# Substitutions in a minibinder against a bacterial benzoate–CoA ligase

The starting design is a 67-residue, three-helix minibinder modelled against benzoate–CoA ligase from bacteria.

Target sequence: MKPGSLGRPVPGFEVRVVREDGSPARPGERGELQVRAPNAFAYYWHHLERTRRTFQGEWARTGDLCRVDEDGFYWYEGRADDMIKVSGLWVSPIEIENTLMEHPAVLEAAVVGLQLEGFTRIKAFIVPKQHAQPSDALAQELQEWCKSRLQRYQYPHLVEFVHDLPKTVTGKVQRYKLRDGLPSG

Starting design: SIMFDDLTPEEQERAFEFAEAAGEKGEPETLSEFADAGEKVVEDPNSSEEDKEAALYFIIFYDDFLN

The two are predicted to dock like this:
Amino acid sequence: MKPGSLGRPVPGFEVRVVREDGSPARPGERGELQVRAPNAFAYYWHHLERTRRTFQGEWARTGDLCRVDEDGFYWYEGRADDMIKVSGLWVSPIEIENTLMEHPAVLEAAVVGLQLEGFTRIKAFIVPKQHAQPSDALAQELQEWCKSRLQRYQYPHLVEFVHDLPKTVTGKVQRYKLRDGLPSG
Amino acid sequence: SIMFDDLTPEEQERAFEFAEAAGEKGEPETLSEFADAGEKVVEDPNSSEEDKEAALYFIIFYDDFLN
Repeated sequence: MKPGSLGRPVPGFEVRVVREDGSPARPGERGELQVRAPNAFAYYWHHLERTRRTFQGEWARTGDLCRVDEDGFYWYEGRADDMIKVSGLWVSPIEIENTLMEHPAVLEAAVVGLQLEGFTRIKAFIVPKQHAQPSDALAQELQEWCKSRLQRYQYPHLVEFVHDLPKTVTGKVQRYKLRDGLPSG
Repeated sequence: SIMFDDLTPEEQERAFEFAEAAGEKGEPETLSEFADAGEKVVEDPNSSEEDKEAALYFIIFYDDFLN
């Protein structure tokens, strides 16, 4: 088991990671996670088939991106609609968030892309640990933390400290609400 | 946390009936977008308890692929 990798899917369901053209992603290559139901779920599964756009053949599209490593472990790369395009390069919020959460002052992090004056900016929302002092100095420290661990184009251009993050009923961060300024729900 | 396999067959069926109803509106294209639609149903105070439960069951289904 590798910490941070995806666990087992719903029992009996198959998964694959594919390129945009539907061909298999190579080891280490980002692609779309797709799922296929076993025969035991055929009745339930057909309800989803009513929307033709949900499927690529018999595989349902999740809208989530993953990589498969050379050992066969799956690594979540984030939702396709949360990906950030900076200067022609795709940036995963998850990768930046994981890097930020390694910092001793950070309890939680959420990263979004914003369009500002014709440019894409990477913005990090930070929930600091109880004893950490939010400050411009800490924000700059977190930016340097990212610069030393990630590619130059991946560091957050903007940092905002917040009390909490908006989450789904299952505890997943709702990045679209941070882009739209909506409260946690 | 509850997993999709912990739900009864009837509850599992209701998850997919939610997805069918959401798909009739034509906006969701991926399981993640159906889950977003489910979150909106759960958050809407005007949704019936029956509708909120079905949406929740689908959200549980979708979340299981990402854990």

Binder helix 1 lies against the target helix carrying Y44, W45 and L48. Helix 2 begins with backbone hydrogen bonds to target R61 and T62, then runs toward target T168 and V169. Helix 3 brings aromatic side chains to a hydrophobic patch around target V10 and F13. All structures are computed, and every binding outcome rests on an interface prediction, not a measurement.

## E20->K + V42->A + F65->P

Binder E20 hydrogen-bonds to target H47 and pairs with target R50, while V42 grazes target V169. Binder F65 rests on target P9, V10, F13, V15 and V35.

The variant is predicted to bind more weakly, so the starting design remains the current lead. K20 trades its polar contacts for target L48, A42 still grazes target V169, and P65 only brushes target L6. Replacing a well-packed ring with helix-breaking proline is a likely cost, although the charge reversal may contribute.

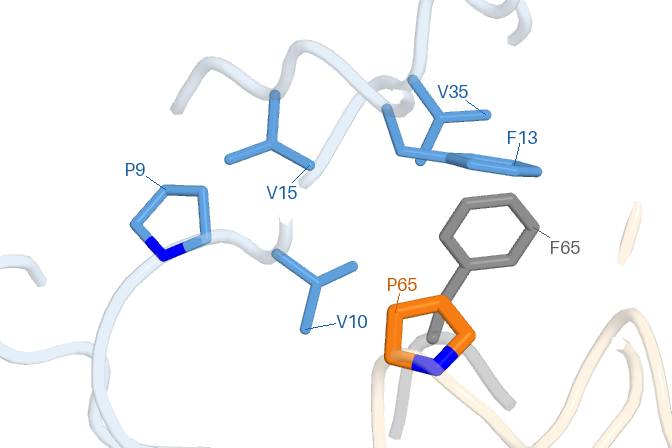
Binder F65->P near target P9, V10, F13, V15 and V35, with the old side chain gray, the new one orange and target residues blue. Only one of the repeated predictions is pictured each time, with dashes for its possible hydrogen bonds; some don't hold up in repeat predictions, and the text doesn't count them.

## T30->Y + D36->E + V42->I

Binder T30, in the loop before helix 2, lies on target R61, T62 and G63. D36 pairs with target R79 near the like-charged target D81, and V42 skims target V169.

The result is a predicted loss. Y30 and E36 keep the same partners and I42 packs more fully on target V169, but binder E29 loses its backbone hydrogen bond to target T54. The bulky tyrosine may disturb the loop, though the contacts give no clear cause.

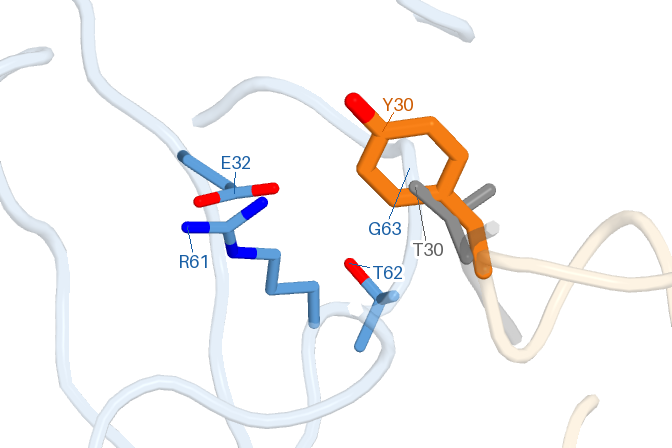
Binder T30->Y beside target E32, R61, T62 and G63.

## D5->W + Y62->E

Near the binder's N-terminus, D5 touches target P11. In helix 3, Y62 packs against target D64 and hydrogen-bonds to it.

A large predicted loss follows. W5 reaches target F13 and F41, and E62 forms a salt bridge with target K172 but sits close to target D64. Exchanging a hydrogen-bond donor for a repelling carboxylate plausibly outweighs the new contacts, although neither substitution is tested alone.

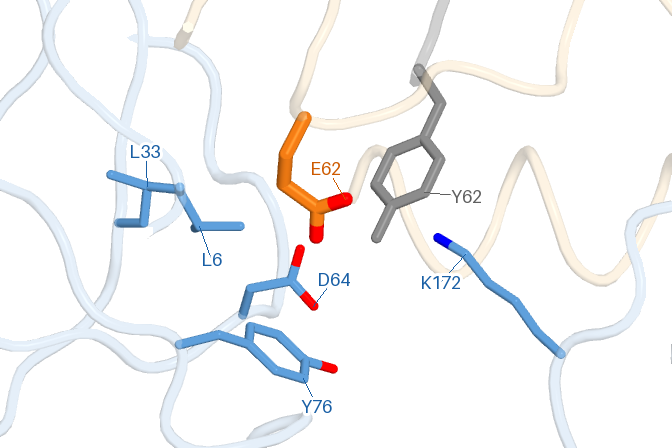
Binder Y62->E near target D64, Y76 and K172, with the old binder laid onto the new pose.

## L31->F + E39->D

At the start of helix 2, binder L31 contacts target A60 and T62 and bonds through its backbone to target R61. Binder E39 lies on target T168 and hydrogen-bonds to the backbone of target V169.

This pair is predicted to bind more weakly. F31 keeps its partners and adds target V35, while D39 loses the hydrogen bond, presumably for lack of reach. The backbone bond from binder E29 to target T54 also goes, perhaps displaced by the larger ring.

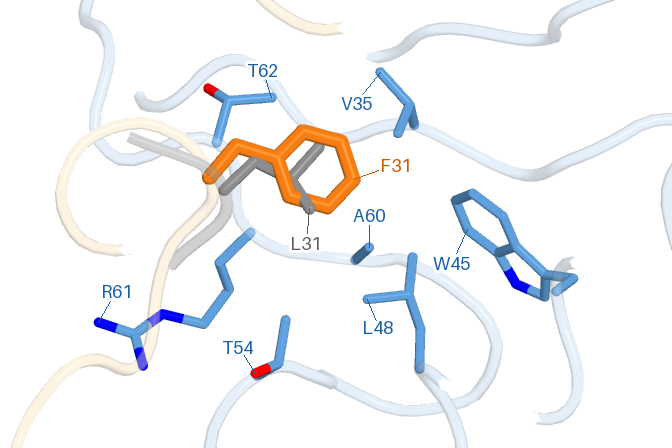
Binder L31->F among target V35, W45, L48, T54, A60, R61 and T62.

## E13->L + L31->N

Binder E13, in helix 1, leans on target Y44, and L31 supplies a nonpolar contact to target A60 and T62.

The predicted loss is large. The variant cannot be placed reliably on the target, so its contacts are unknown. Burying a polar amide in place of leucine could be costly, but an effect of L13 cannot be excluded.

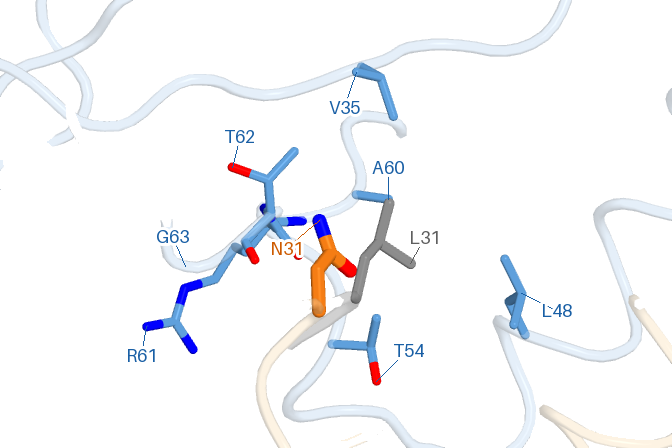
Binder L31->N near target A60, R61 and T62, with the variant laid onto the earlier design's pose.

## D36->E + F65->A

Binder D36 forms a salt bridge with target R79, and F65 covers the patch around target V10 and F13.

The variant is predicted to bind much more weakly. E36 preserves the salt bridge and adds target Y176, whereas A65 makes no lasting contact. As with proline, leaving the hydrophobic patch uncovered is the likelier explanation, though E36 has also appeared in an earlier loss.

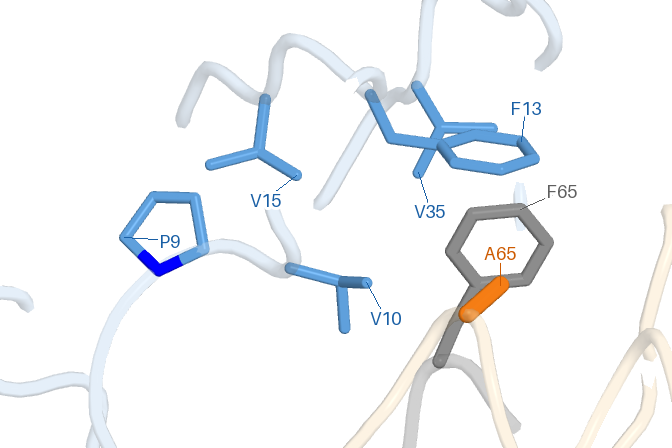
Binder F65->A with target P9, V10, F13, V15 and V35.

## G23->N + E27->D

Binder G23, late in helix 1, just reaches target T51. E27, in the following loop, has no steady partner.

Together the substitutions give a large predicted loss. N23 meets target R50 and D27 pairs with target R53, but binder E13, F61 and F65 lose contact with target Y44, W45 and V10, respectively. A side chain in place of glycine may lever the binder off these surfaces.

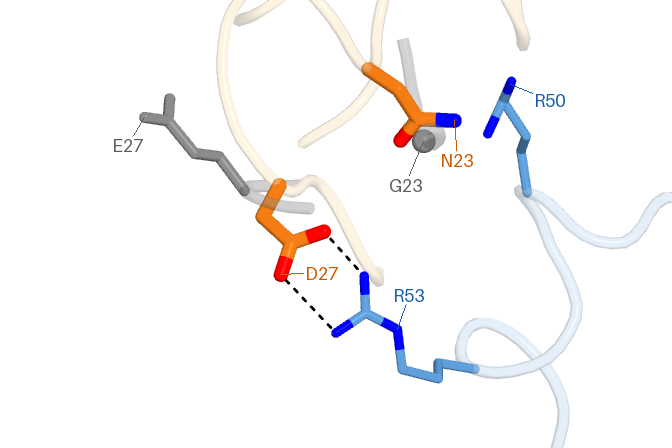
Binder G23->N + E27->D near target R50 and R53, with the old binder laid onto the new pose.

## G26->K + E43->V

Binder G26 ends helix 1 without a stable target contact, and E43 in helix 2 pairs with target K177.

Predicted binding is much weaker. K26 finds no partner, V43 merely brushes target V169, and the binder shifts, losing contacts with target V10, P11 and H47. The missing salt bridge may matter, as may the loss of glycine's flexibility where the chain turns.

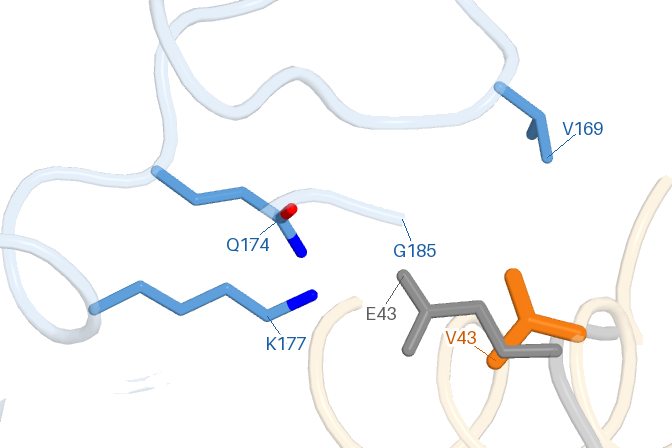
Binder E43->V with target V169, Q174, K177 and G185.

## T30->N + E39->Q

Binder T30 lies along target R61, T62 and G63, while E39 engages target T168 and the backbone of target V169.

This variant yields a predicted gain and becomes the current lead. Both new residues keep the old contacts. Binder I59 gains target T170, and D63 loses its salt bridge to target K172. Glutamine retains glutamate's reach and may be easier to bury without a charge, but its effect is not separated from that of N30.

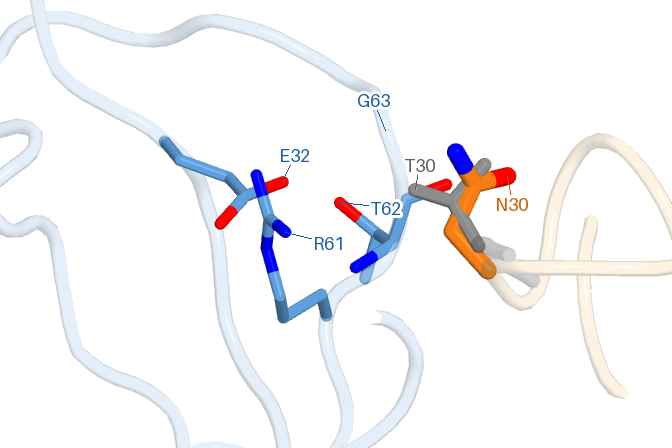
Binder T30->N beside target E32, R61, T62 and G63.

## N30->S + D63->N

In the current lead, N30 contacts target R61, T62 and G63, and D63 in helix 3 hydrogen-bonds to target T170.

The outcome is a large predicted loss. S30 touches the target only lightly, N63 keeps the hydrogen bond, and binder L56 leaves target V169. Removing a negative charge near target K172 may be unfavorable, but the contacts do not settle the cause.

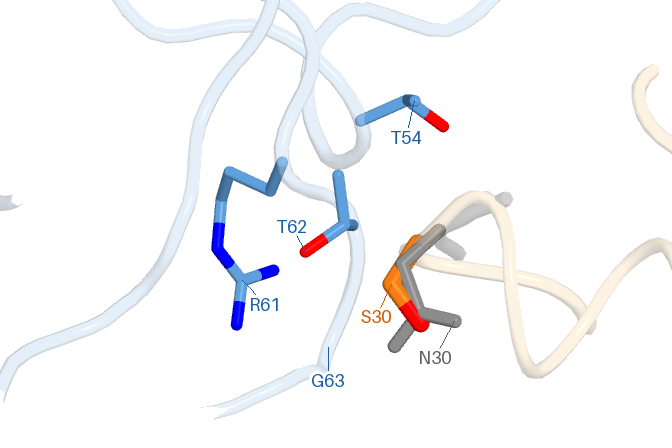
Binder N30->S beside target T54, R61, T62 and G63.

## E20->I + E24->D

Binder E20 lies against target H47 and hydrogen-bonds to it. E24, a helical turn later, has no regular partner.

Predicted binding is essentially unchanged, and the current lead stays. I20 packs against target Y44, H47 and L48, while D24 remains free. The added nonpolar contact may offset the lost hydrogen bond.

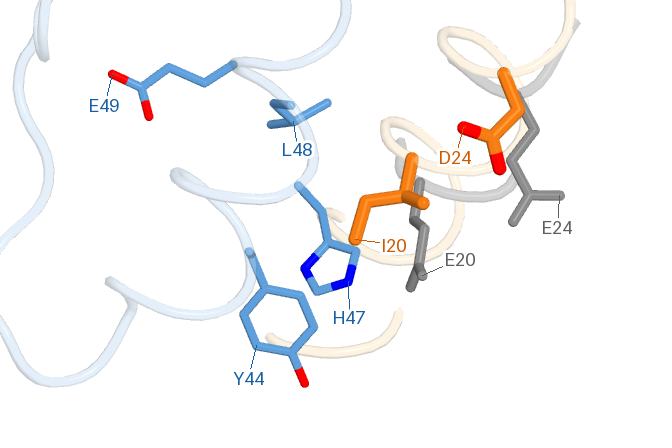
Binder E20->I + E24->D near target Y44, H47, L48 and E49.

## Y62->F + N67->D

Binder Y62 hydrogen-bonds to target D64. The terminal N67 hydrogen-bonds to target K172 and, backbone to backbone, to target G7.

The variant is predicted to bind far more weakly. F62 contacts target T62 instead, and D67 forms a salt bridge with target K172 but loses the backbone bond. The new charge pair apparently cannot replace the lost hydrogen bonds.

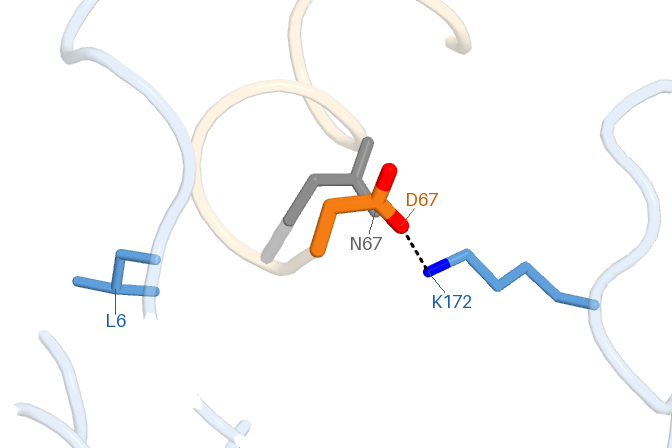
Binder N67->D near target L6 and K172.

## E29->F + F61->L

Binder E29 forms a salt bridge from the loop to target R53. In helix 3, F61 sits against target F13 and W45.

These changes bring a large predicted loss. F29 only skims target R61, L61 only skims target V10, and helix 1 loses contacts with target Y44 and H47. Both probably contribute, since one removes a complementary charge and the other a broad aromatic surface.

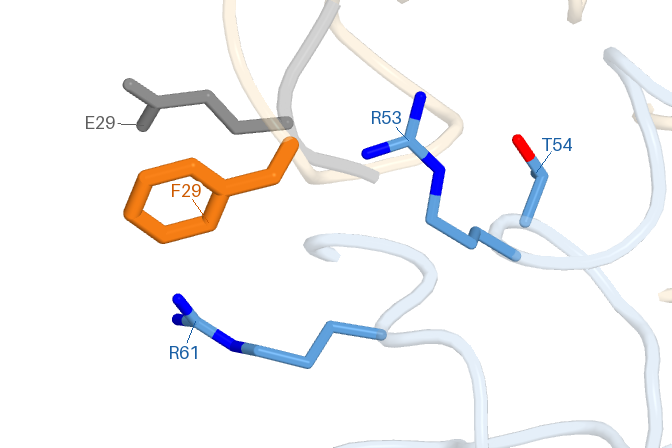
Binder E29->F with target R53, T54 and R61.

## E13->K + D64->S

Binder E13 rests on target Y44, and binder D64 in helix 3 lies against target V10.

The variant is predicted to bind more tightly and becomes the current lead. K13 still contacts target Y44, S64 scarcely reaches target V10, and binder F65 loses target P9. No new contact explains the gain, though removing a carboxylate beside a hydrophobic patch may lower the cost of shedding water.

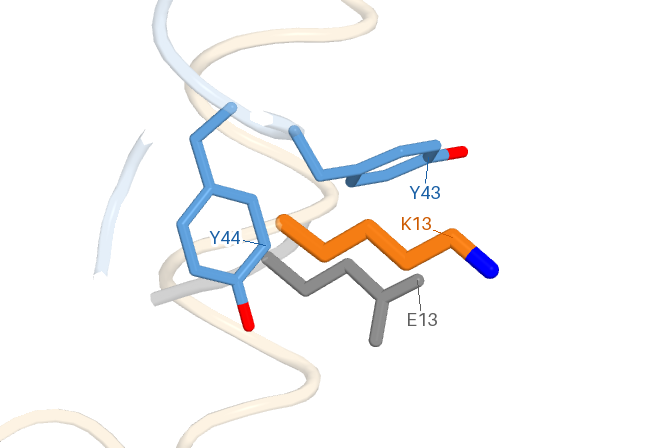
Binder E13->K beside target Y43 and Y44.

## P9->V + S32->E

Binder P9, early in helix 1, makes no steady target contact. S32 in helix 2 hydrogen-bonds to the backbone of target T62 through both its backbone and its hydroxyl.

A large predicted loss results. V9 remains unengaged. E32 keeps the backbone bond and pairs with target R79, but lacks the hydroxyl bond and approaches target D64 and D81. This acidic neighborhood probably suits a small neutral residue better.

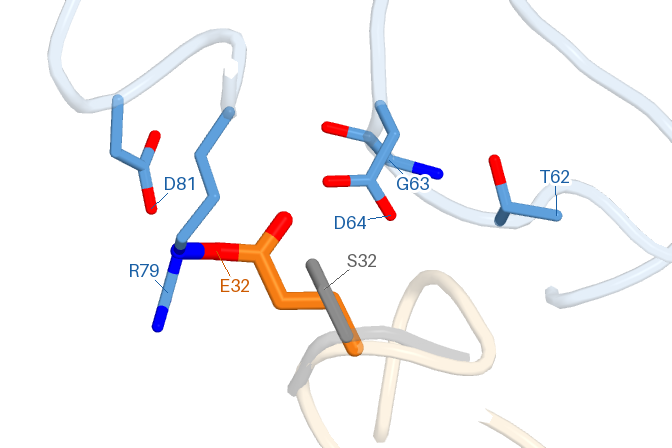
Binder S32->E among target T62, G63, D64, R79 and D81.

## Q12->K + K13->E + N30->S

Binder Q12 grazes target F41, K13 lies on target Y44, and N30 contacts target R61, T62 and G63.

The combination gives a predicted gain and becomes the current lead. K12 packs against target Y44, and the restored E13 contacts target Y43 and Y44, hydrogen-bonding to the former. S30 packs only against target R61, but binder P28 gains a backbone hydrogen bond to target T54, and F16 gains target H47 and L48. Better seating of helix 1 is a plausible cause. S30 also appeared in a large loss, so that result likely reflects D63->N or the surrounding sequence.

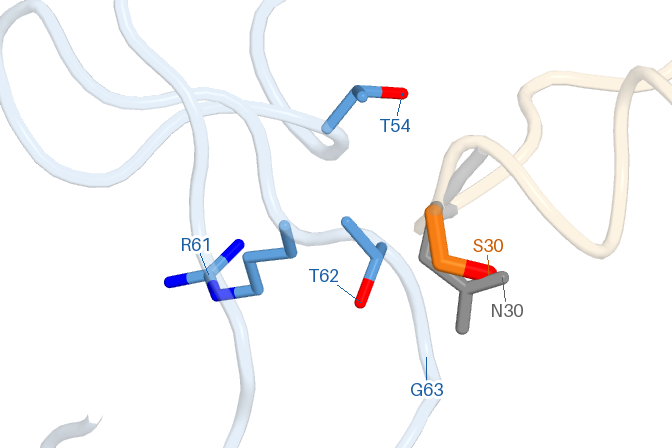
Binder N30->S with target T54, R61, T62 and G63.

## The final design and what the target wants

The best design overall is this last variant: SIMFDDLTPEEKERAFEFAEAAGEKGEPESLSEFADAGQKVVEDPNSSEEDKEAALYFIIFYDSFLN

Relative to the start, it carries Q12->K + T30->S + E39->Q + D64->S. It is predicted to bind much more tightly, and its interface is modelled with confidence.

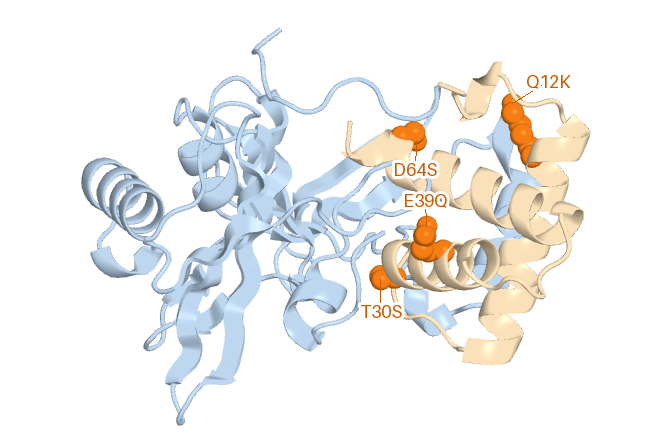
The whole final complex, with the target pale blue, the binder pale orange and side chains that differ from the start as orange spheres.

Because substitutions always come in groups, preferences at single positions are inferences. The predictions favor aromatic rings at binder positions 61 and 65 over target V10 and F13, alongside F16 on the target helix bearing Y44 and W45. They favor keeping binder L31 and the small hydroxyl of S32 against target A60 to T62, tyrosine at 62 for target D64, and asparagine at 67 by target G7.

Around these anchors, they favor acidic binder residues at 29, 36 and 43, facing target R53, R79 and K177, and aspartate at 63 by target T170. Predicted gains accompany a long neutral amide at binder position 39, a small neutral residue at 64 and lysine at 12, while positions 13, 20 and 30 accept more than one side chain.

The predictions disfavor shrinking the aromatic anchors, making binder position 31 polar, adding acids near target D64 and D81, and replacing the glycines late in helix 1. A new salt bridge does not appear to compensate for disturbed packing or lost hydrogen bonds to the target backbone.